Antibody Fv variants against a Vibrio lysozyme inhibitor domain

The Fv covers a patch of strands and loops on a Vibrio C-type lysozyme inhibitor domain-containing protein. The patch comprises a short polar loop, a loop where proline leads into small residues, and a pair of strands rich in basic side chains. All structures and outcomes here are computed predictions for the interface, not measurements.

Target: MNVKVLSSVWLVVMLQACSSSYVTYHCQADKEFDVAYTKNHESAVIRVDNQEYTLMQVPAGSGVKYVPTGEEKTKVNPLVLHTKGEHARLEVGSEVYKGCRI

Starting Fv: VH: EVQLVQSGAEVKKPGASVKVSCKASGYIFTYHLFHWVRQAPGQGLEWIGGILPYYGILKYRQKFQGRVTMTADTSTSTVYMELSSLRSEDTAVYYCARVVLIKTGGGNYYIIRVWGQGTLVTVSS VL: DVQVTQSPSSLSASVGDRVTITCRSSQSLKDDFGIPSWSWYLHKPGKAPQLLIYEARPRASGVPDRFSGSGSGTDFTLTISSLQPEDFATYYCMQNYEFPLTFGQGTKVEIK

Numbering is sequential along each chain, with no antibody scheme. Binder residues are marked VH or VL, and unmarked residues are the target's. Each variant is built on the running best and compared with it.

With VH Y55S/G105P introduced, predicted affinity rises. VH Tyr55 in CDR-H2 lies against Glu42 and Met56, whereas serine only grazes Glu42, which VH Tyr54 now meets. VH Pro105 brushes Glu86 as glycine does, and may stiffen CDR-H3. Neither replacement can be credited alone, and both enter the running best.

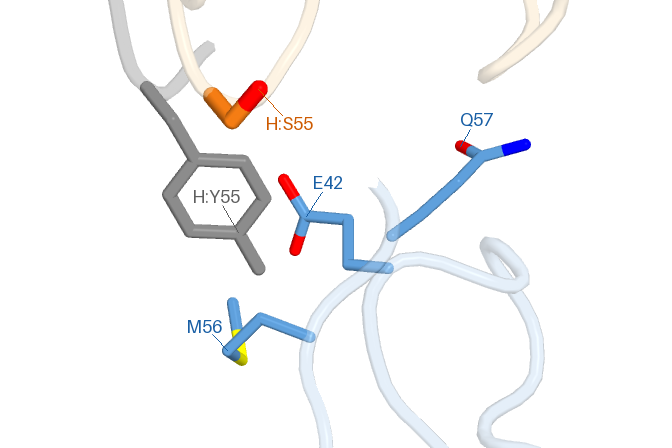
VH Y55S near Glu42, Met56 and Gln57, with the old side chain gray, the new one orange and target residues blue. The close-ups each come from a single predicted structure, whose polar contacts are dashed; the text counts only contacts that most of the models share.

The VL F33T variant's predicted engagement with the target fades. VL Phe33 in CDR-L1 spans both strands, from His82 to Lys84 and His87 to Arg89. Threonine reaches only Lys84 and His87, and VL Glu55 loses its salt bridge to Lys84. A new backbone hydrogen bond to His87 apparently cannot make up for the ring.

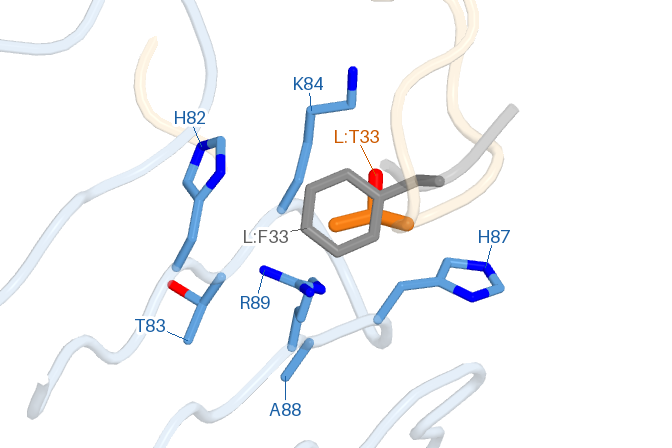
VL F33T beside His82, Lys84, His87 and Arg89.

Where VH Y31T is made, modelled affinity is preserved. This CDR-H1 tyrosine rests on Asn40 and His41. Threonine gives up His41 but hydrogen-bonds to the Asn40 backbone, plausibly an even trade. The running best keeps tyrosine.

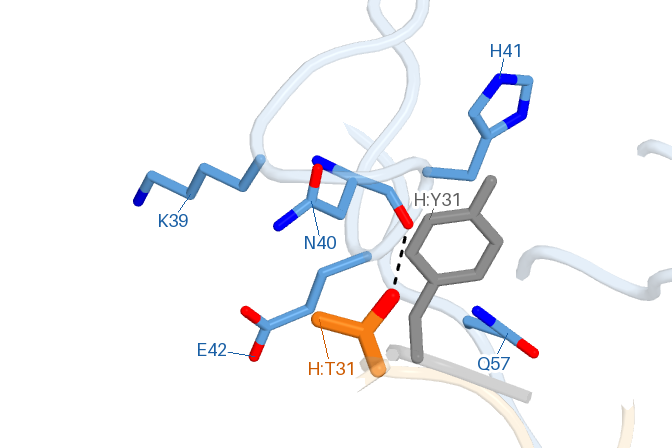
VH Y31T beside Asn40, His41 and Glu42.

With VH K59L/VL F33A introduced, predicted affinity falls sharply. In the running best, VH Lys59 touches Pro59 and VL Phe33 covers the basic strands. The variant cannot be placed reliably, so its contacts are unknown. Losing the ring is a likely cause, given the threonine result, though the VH replacement may contribute.

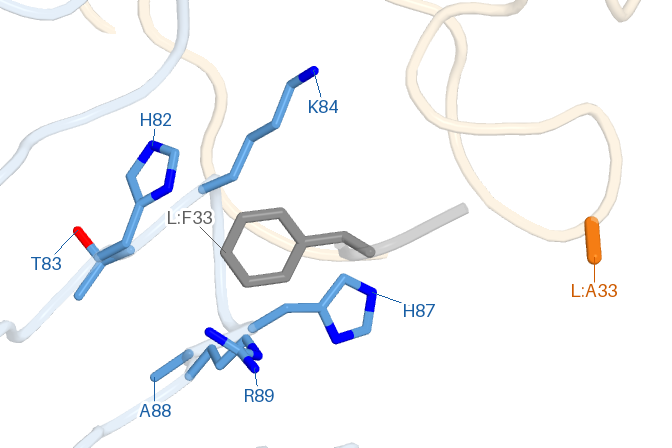
VL F33A laid onto the earlier design's pose, near His82, Lys84, His87 and Arg89.

The VH S55A/VL D31R/VL D32W variant's computed engagement fades greatly. No dependable binding geometry emerges. VH Ser55 has little contact to lose, but VL Asp31 and VL Asp32 form salt bridges with Lys84 and Arg89, respectively. Removing both acids and putting arginine near Lys84 probably turns attraction into repulsion.

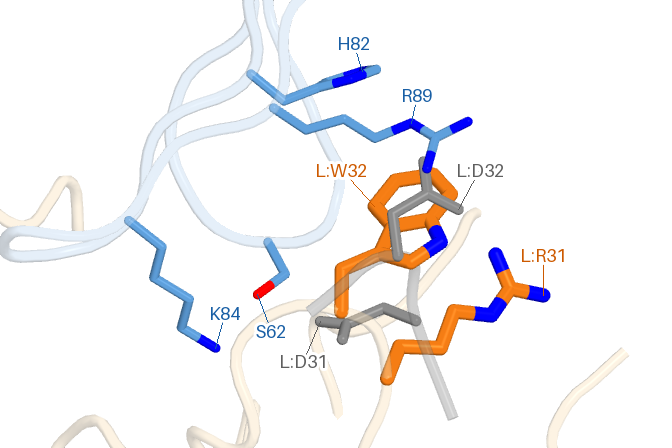
VL D31R/D32W with Ser62, His82, Lys84 and Arg89.

Where VH L52D/VL E55Y/VL F99I is made, expected affinity drops steeply. The variant's placement is again uncertain. Beforehand, VH Leu52 lies along Gln57, Val58 and Pro59, VL Glu55 pairs with Lys84, and VL Phe99 covers Pro59 to Gly61. A charge against a largely nonpolar stretch and a lost salt bridge could both be costly.

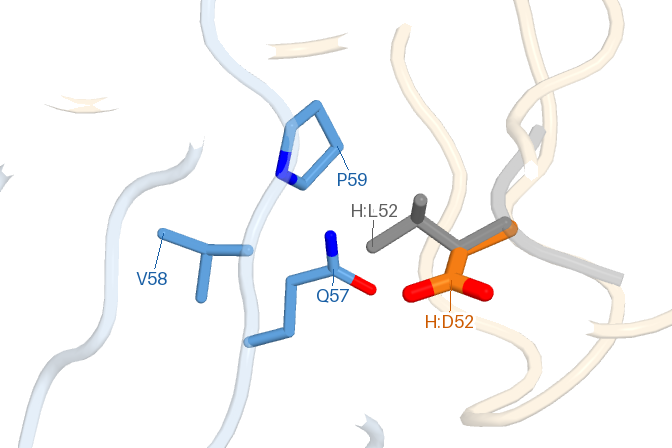
VH L52D laid onto the earlier design's pose, near Gln57, Val58 and Pro59.

With VH Y31F/S55R introduced, predicted affinity falls. Lacking the hydroxyl, VH Phe31 leaves Asn40 and His41 for Glu42. VH Arg55 only skims Gln57, Val58 and Thr69, while VH Tyr54 moves from Glu42 to Met56. A poorer fit on the polar loop may be responsible.

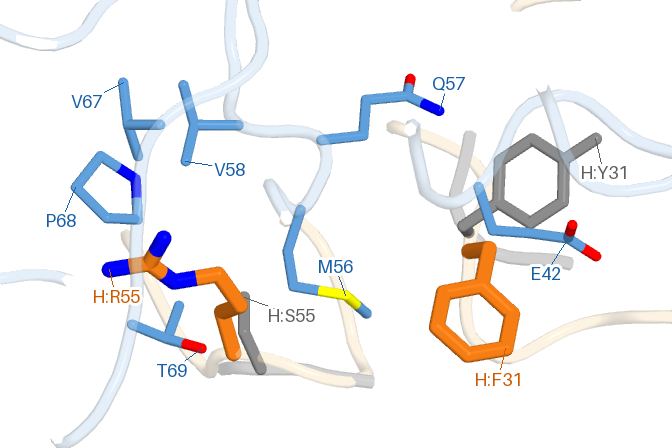
VH Y31F/S55R near Glu42, Met56, Gln57 and Thr69, with the old binder laid onto the new pose.

The VH Y31R/VL D32M variant's engagement is predicted to remain steady. VH Arg31 stays on Asn40 and His41 and adds hydrogen bonds to both. VL Met32 gives up the Arg89 salt bridge but lies against His82 and Arg89. Gain and loss may cancel, and neither replacement is kept.

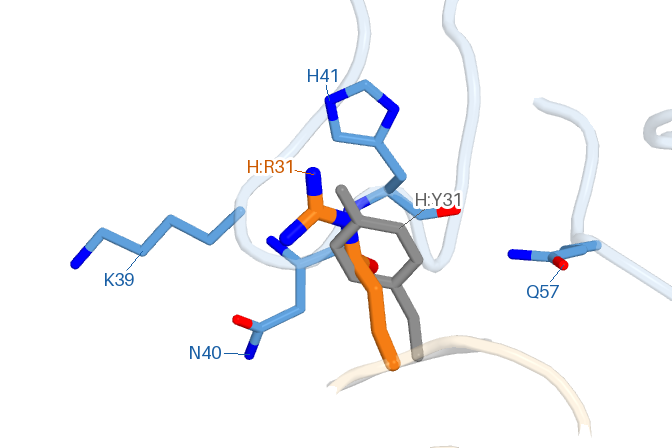
VH Y31R beside Lys39, Asn40 and His41.

Where VH I57L is made, computed affinity is preserved. Isoleucine in CDR-H2 touches Pro59, and leucine reaches Val58 as well. The similar nonpolar side chains seem interchangeable here, and isoleucine stays.

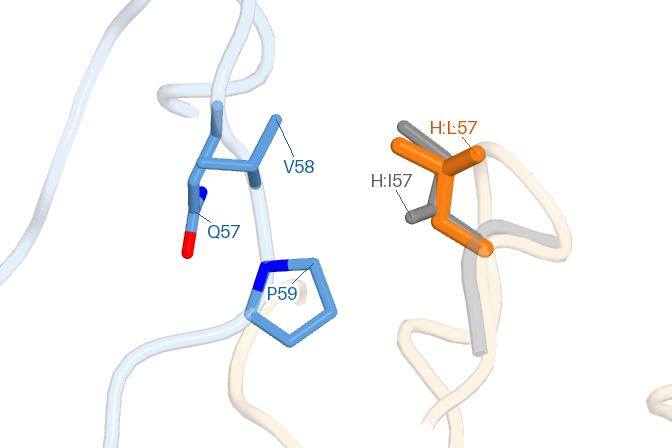
VH I57L beside Gln57, Val58 and Pro59.

With VL F33W/N96S/F99Y introduced, modelled affinity falls. VL Trp33 covers much the same surface as phenylalanine but misses Arg89. In CDR-L3, VL Ser96 keeps the backbone hydrogen bond with Ser62 but loses asparagine's packing and hydrogen bond at Gly61, perhaps because it is too short. VL Tyr99 adds a hydrogen bond to the Ala60 backbone, which does not rescue the combination.

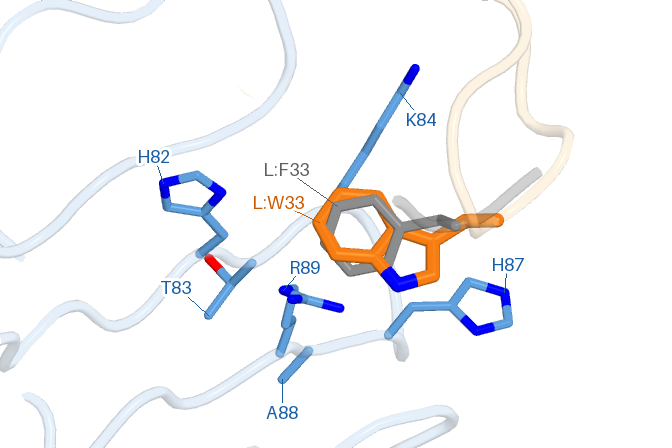
VL F33W beside His82, Lys84, His87 and Arg89.

The VH S55Y/G107S/N108Y variant's predicted engagement fades. In CDR-H3, VH Ser107 settles against Gly85 and Glu86, and VH Tyr108 trades packing at Gly85 for Tyr37, His41 and Ile102. The restored VH Tyr55 meets Met56, while VH Tyr54 loses Glu42. The added contacts do not explain the decline, though undoing part of the first variant might.

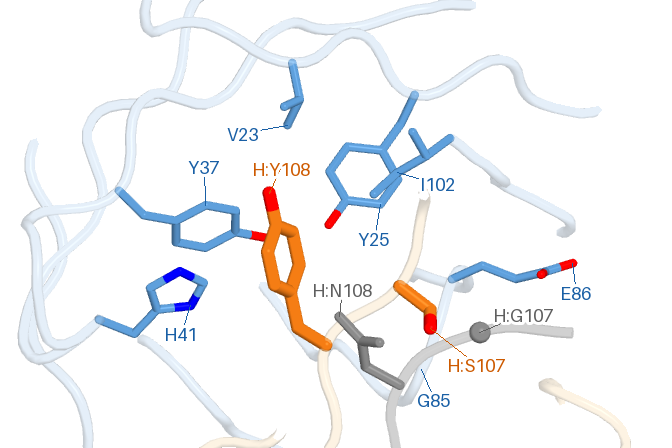
VH G107S/N108Y with Tyr37, His41, Gly85, Glu86 and Ile102.

Where VL F99L is made, predicted affinity climbs. Leucine covers Pro59, Ala60 and Gly61 just as phenylalanine does, while VH Ile57 shifts from Pro59 to Met56. The contacts offer no clear reason, but a smaller, more flexible side chain may follow this loop better. The replacement joins the running best.

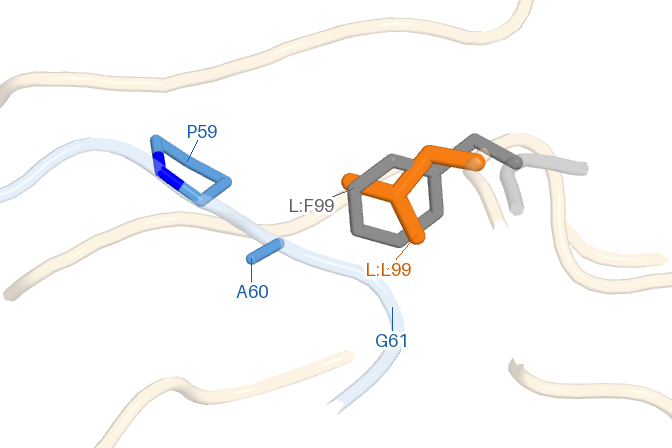
VL F99L beside Pro59, Ala60 and Gly61.

With VH T104L/VL W38L/VL N96H introduced, computed affinity rises. VL His96 packs less against Gly61 than asparagine but retains the hydrogen bonds to the Gly61 and Ser62 backbones. The other two positions have no consistent target contact before or after. VH Asn108 and VH Tyr110 now engage Lys84 and VH Ile57 regains Pro59, suggesting an indirect adjustment of the loops. All three replacements are carried forward, their separate effects unknown.

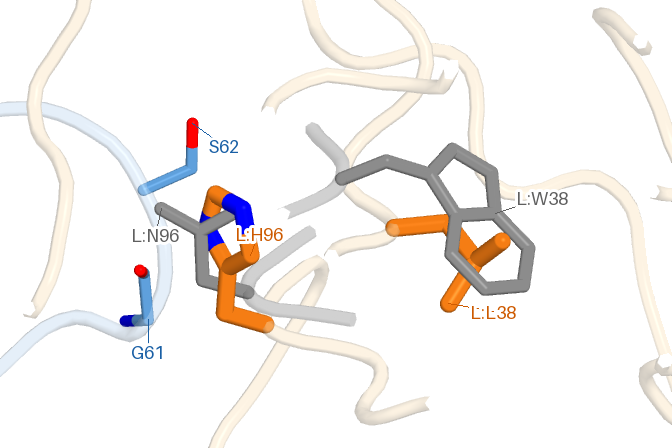
VL W38L/N96H with Gly61 and Ser62.

The VH L101T variant's engagement is expected to remain steady. Neither side chain at this CDR-H3 position stays in touch with the target. VH Asn108 loses its hydrogen bond to the Lys84 backbone at no evident cost, and the running best is unchanged.

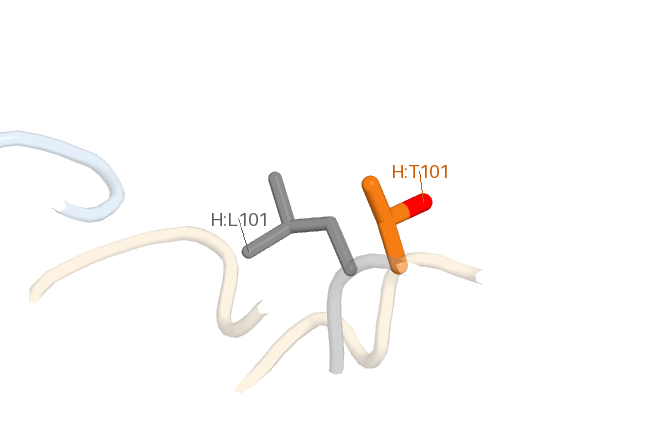
VH L101T, with no target residue close enough to draw.

Where VH L52E/VH K59N/VL Y97F is made, modelled affinity drops a long way. VH Glu52 keeps Gln57 but loses leucine's hold on Val58 and Pro59. VH Asn59 still meets Pro59, and VL Phe97, like the tyrosine, is peripheral. The salt bridge from VL Asp32 to Arg89 also disappears. As with aspartate earlier, an acid facing nonpolar side chains is a plausible cause, though it is not tested alone.

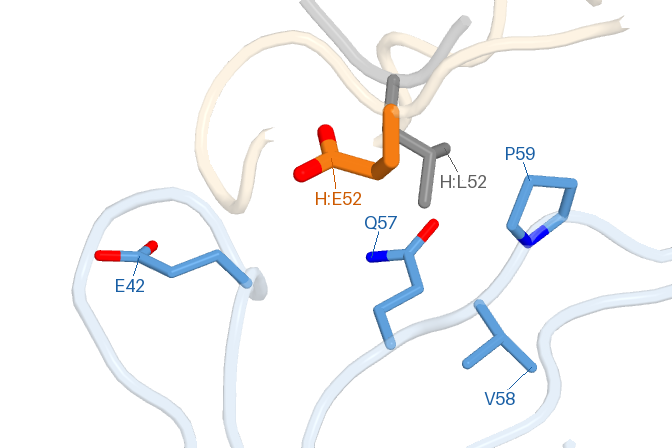
VH L52E with Glu42, Gln57, Val58 and Pro59.

With VH I57A/VL D32Y introduced, predicted affinity holds steady. VH Ala57 scarcely reaches Pro59, where isoleucine rests. VL Tyr32 stays against His82 and Arg89 without aspartate's hydrogen bond and salt bridge, so the ring's broad surface may compensate. Neither replacement is kept.

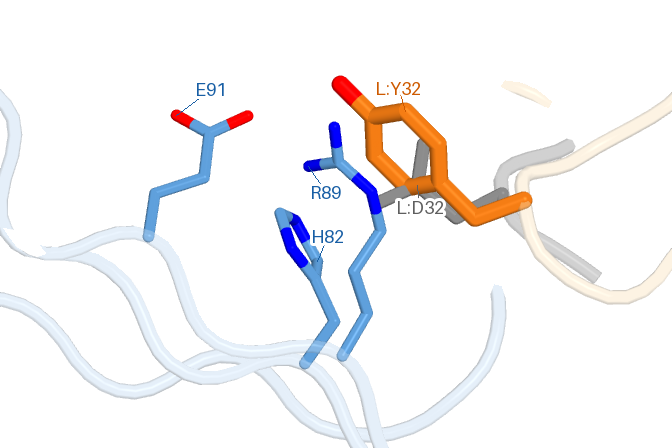
VL D32Y beside His82, Arg89 and Glu91.

The best design overall carries VH Y55S/T104L/G105P and VL W38L/N96H/F99L. Its predicted binding is far better than the starting Fv's, with moderate confidence in the modelled interface.

Final Fv: VH: EVQLVQSGAEVKKPGASVKVSCKASGYIFTYHLFHWVRQAPGQGLEWIGGILPYSGILKYRQKFQGRVTMTADTSTSTVYMELSSLRSEDTAVYYCARVVLIKLPGGNYYIIRVWGQGTLVTVSS VL: DVQVTQSPSSLSASVGDRVTITCRSSQSLKDDFGIPSLSWYLHKPGKAPQLLIYEARPRASGVPDRFSGSGSGTDFTLTISSLQPEDFATYYCMQHYELPLTFGQGTKVEIK

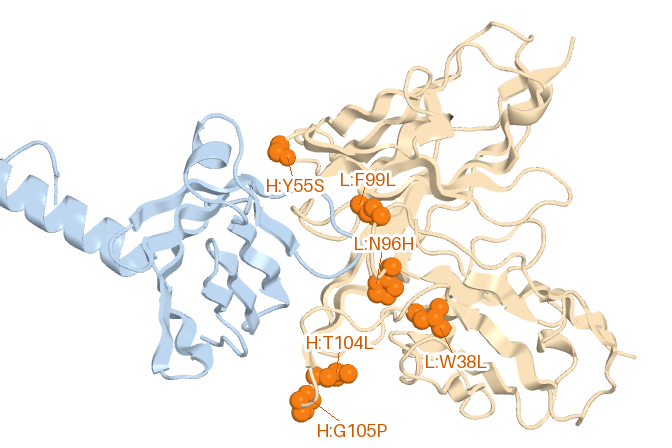
The final complex, with the target pale blue, the binder pale orange and side chains that differ from the start as orange spheres.

On the basic strands, the predictions favor a flat ring with acids nearby: VL Phe33 across His82, Lys84 and His87, and VL Asp31 paired with Lys84, which VH Asn108 and VH Tyr110 also engage. VL Asp32 pairs with Arg89, though variants carrying methionine or tyrosine there fare about as well. Around Pro59 they favor medium-sized aliphatic side chains, chiefly VH Leu52 and VL Leu99, the only replacement that brings a gain when tried alone. The exposed backbone at Gly61 appears to suit a hydrogen-bonding side chain with enough reach, such as VL His96.

Near the polar loop, the predictions favor a small VH Ser55, tested together with VH Pro105, and accept tyrosine, threonine or arginine at VH position 31, each of which keeps Asn40 in reach. They argue against shrinking VL Phe33 and, from combined replacements only, against an acid in place of VH Leu52 or a positive charge facing Lys84.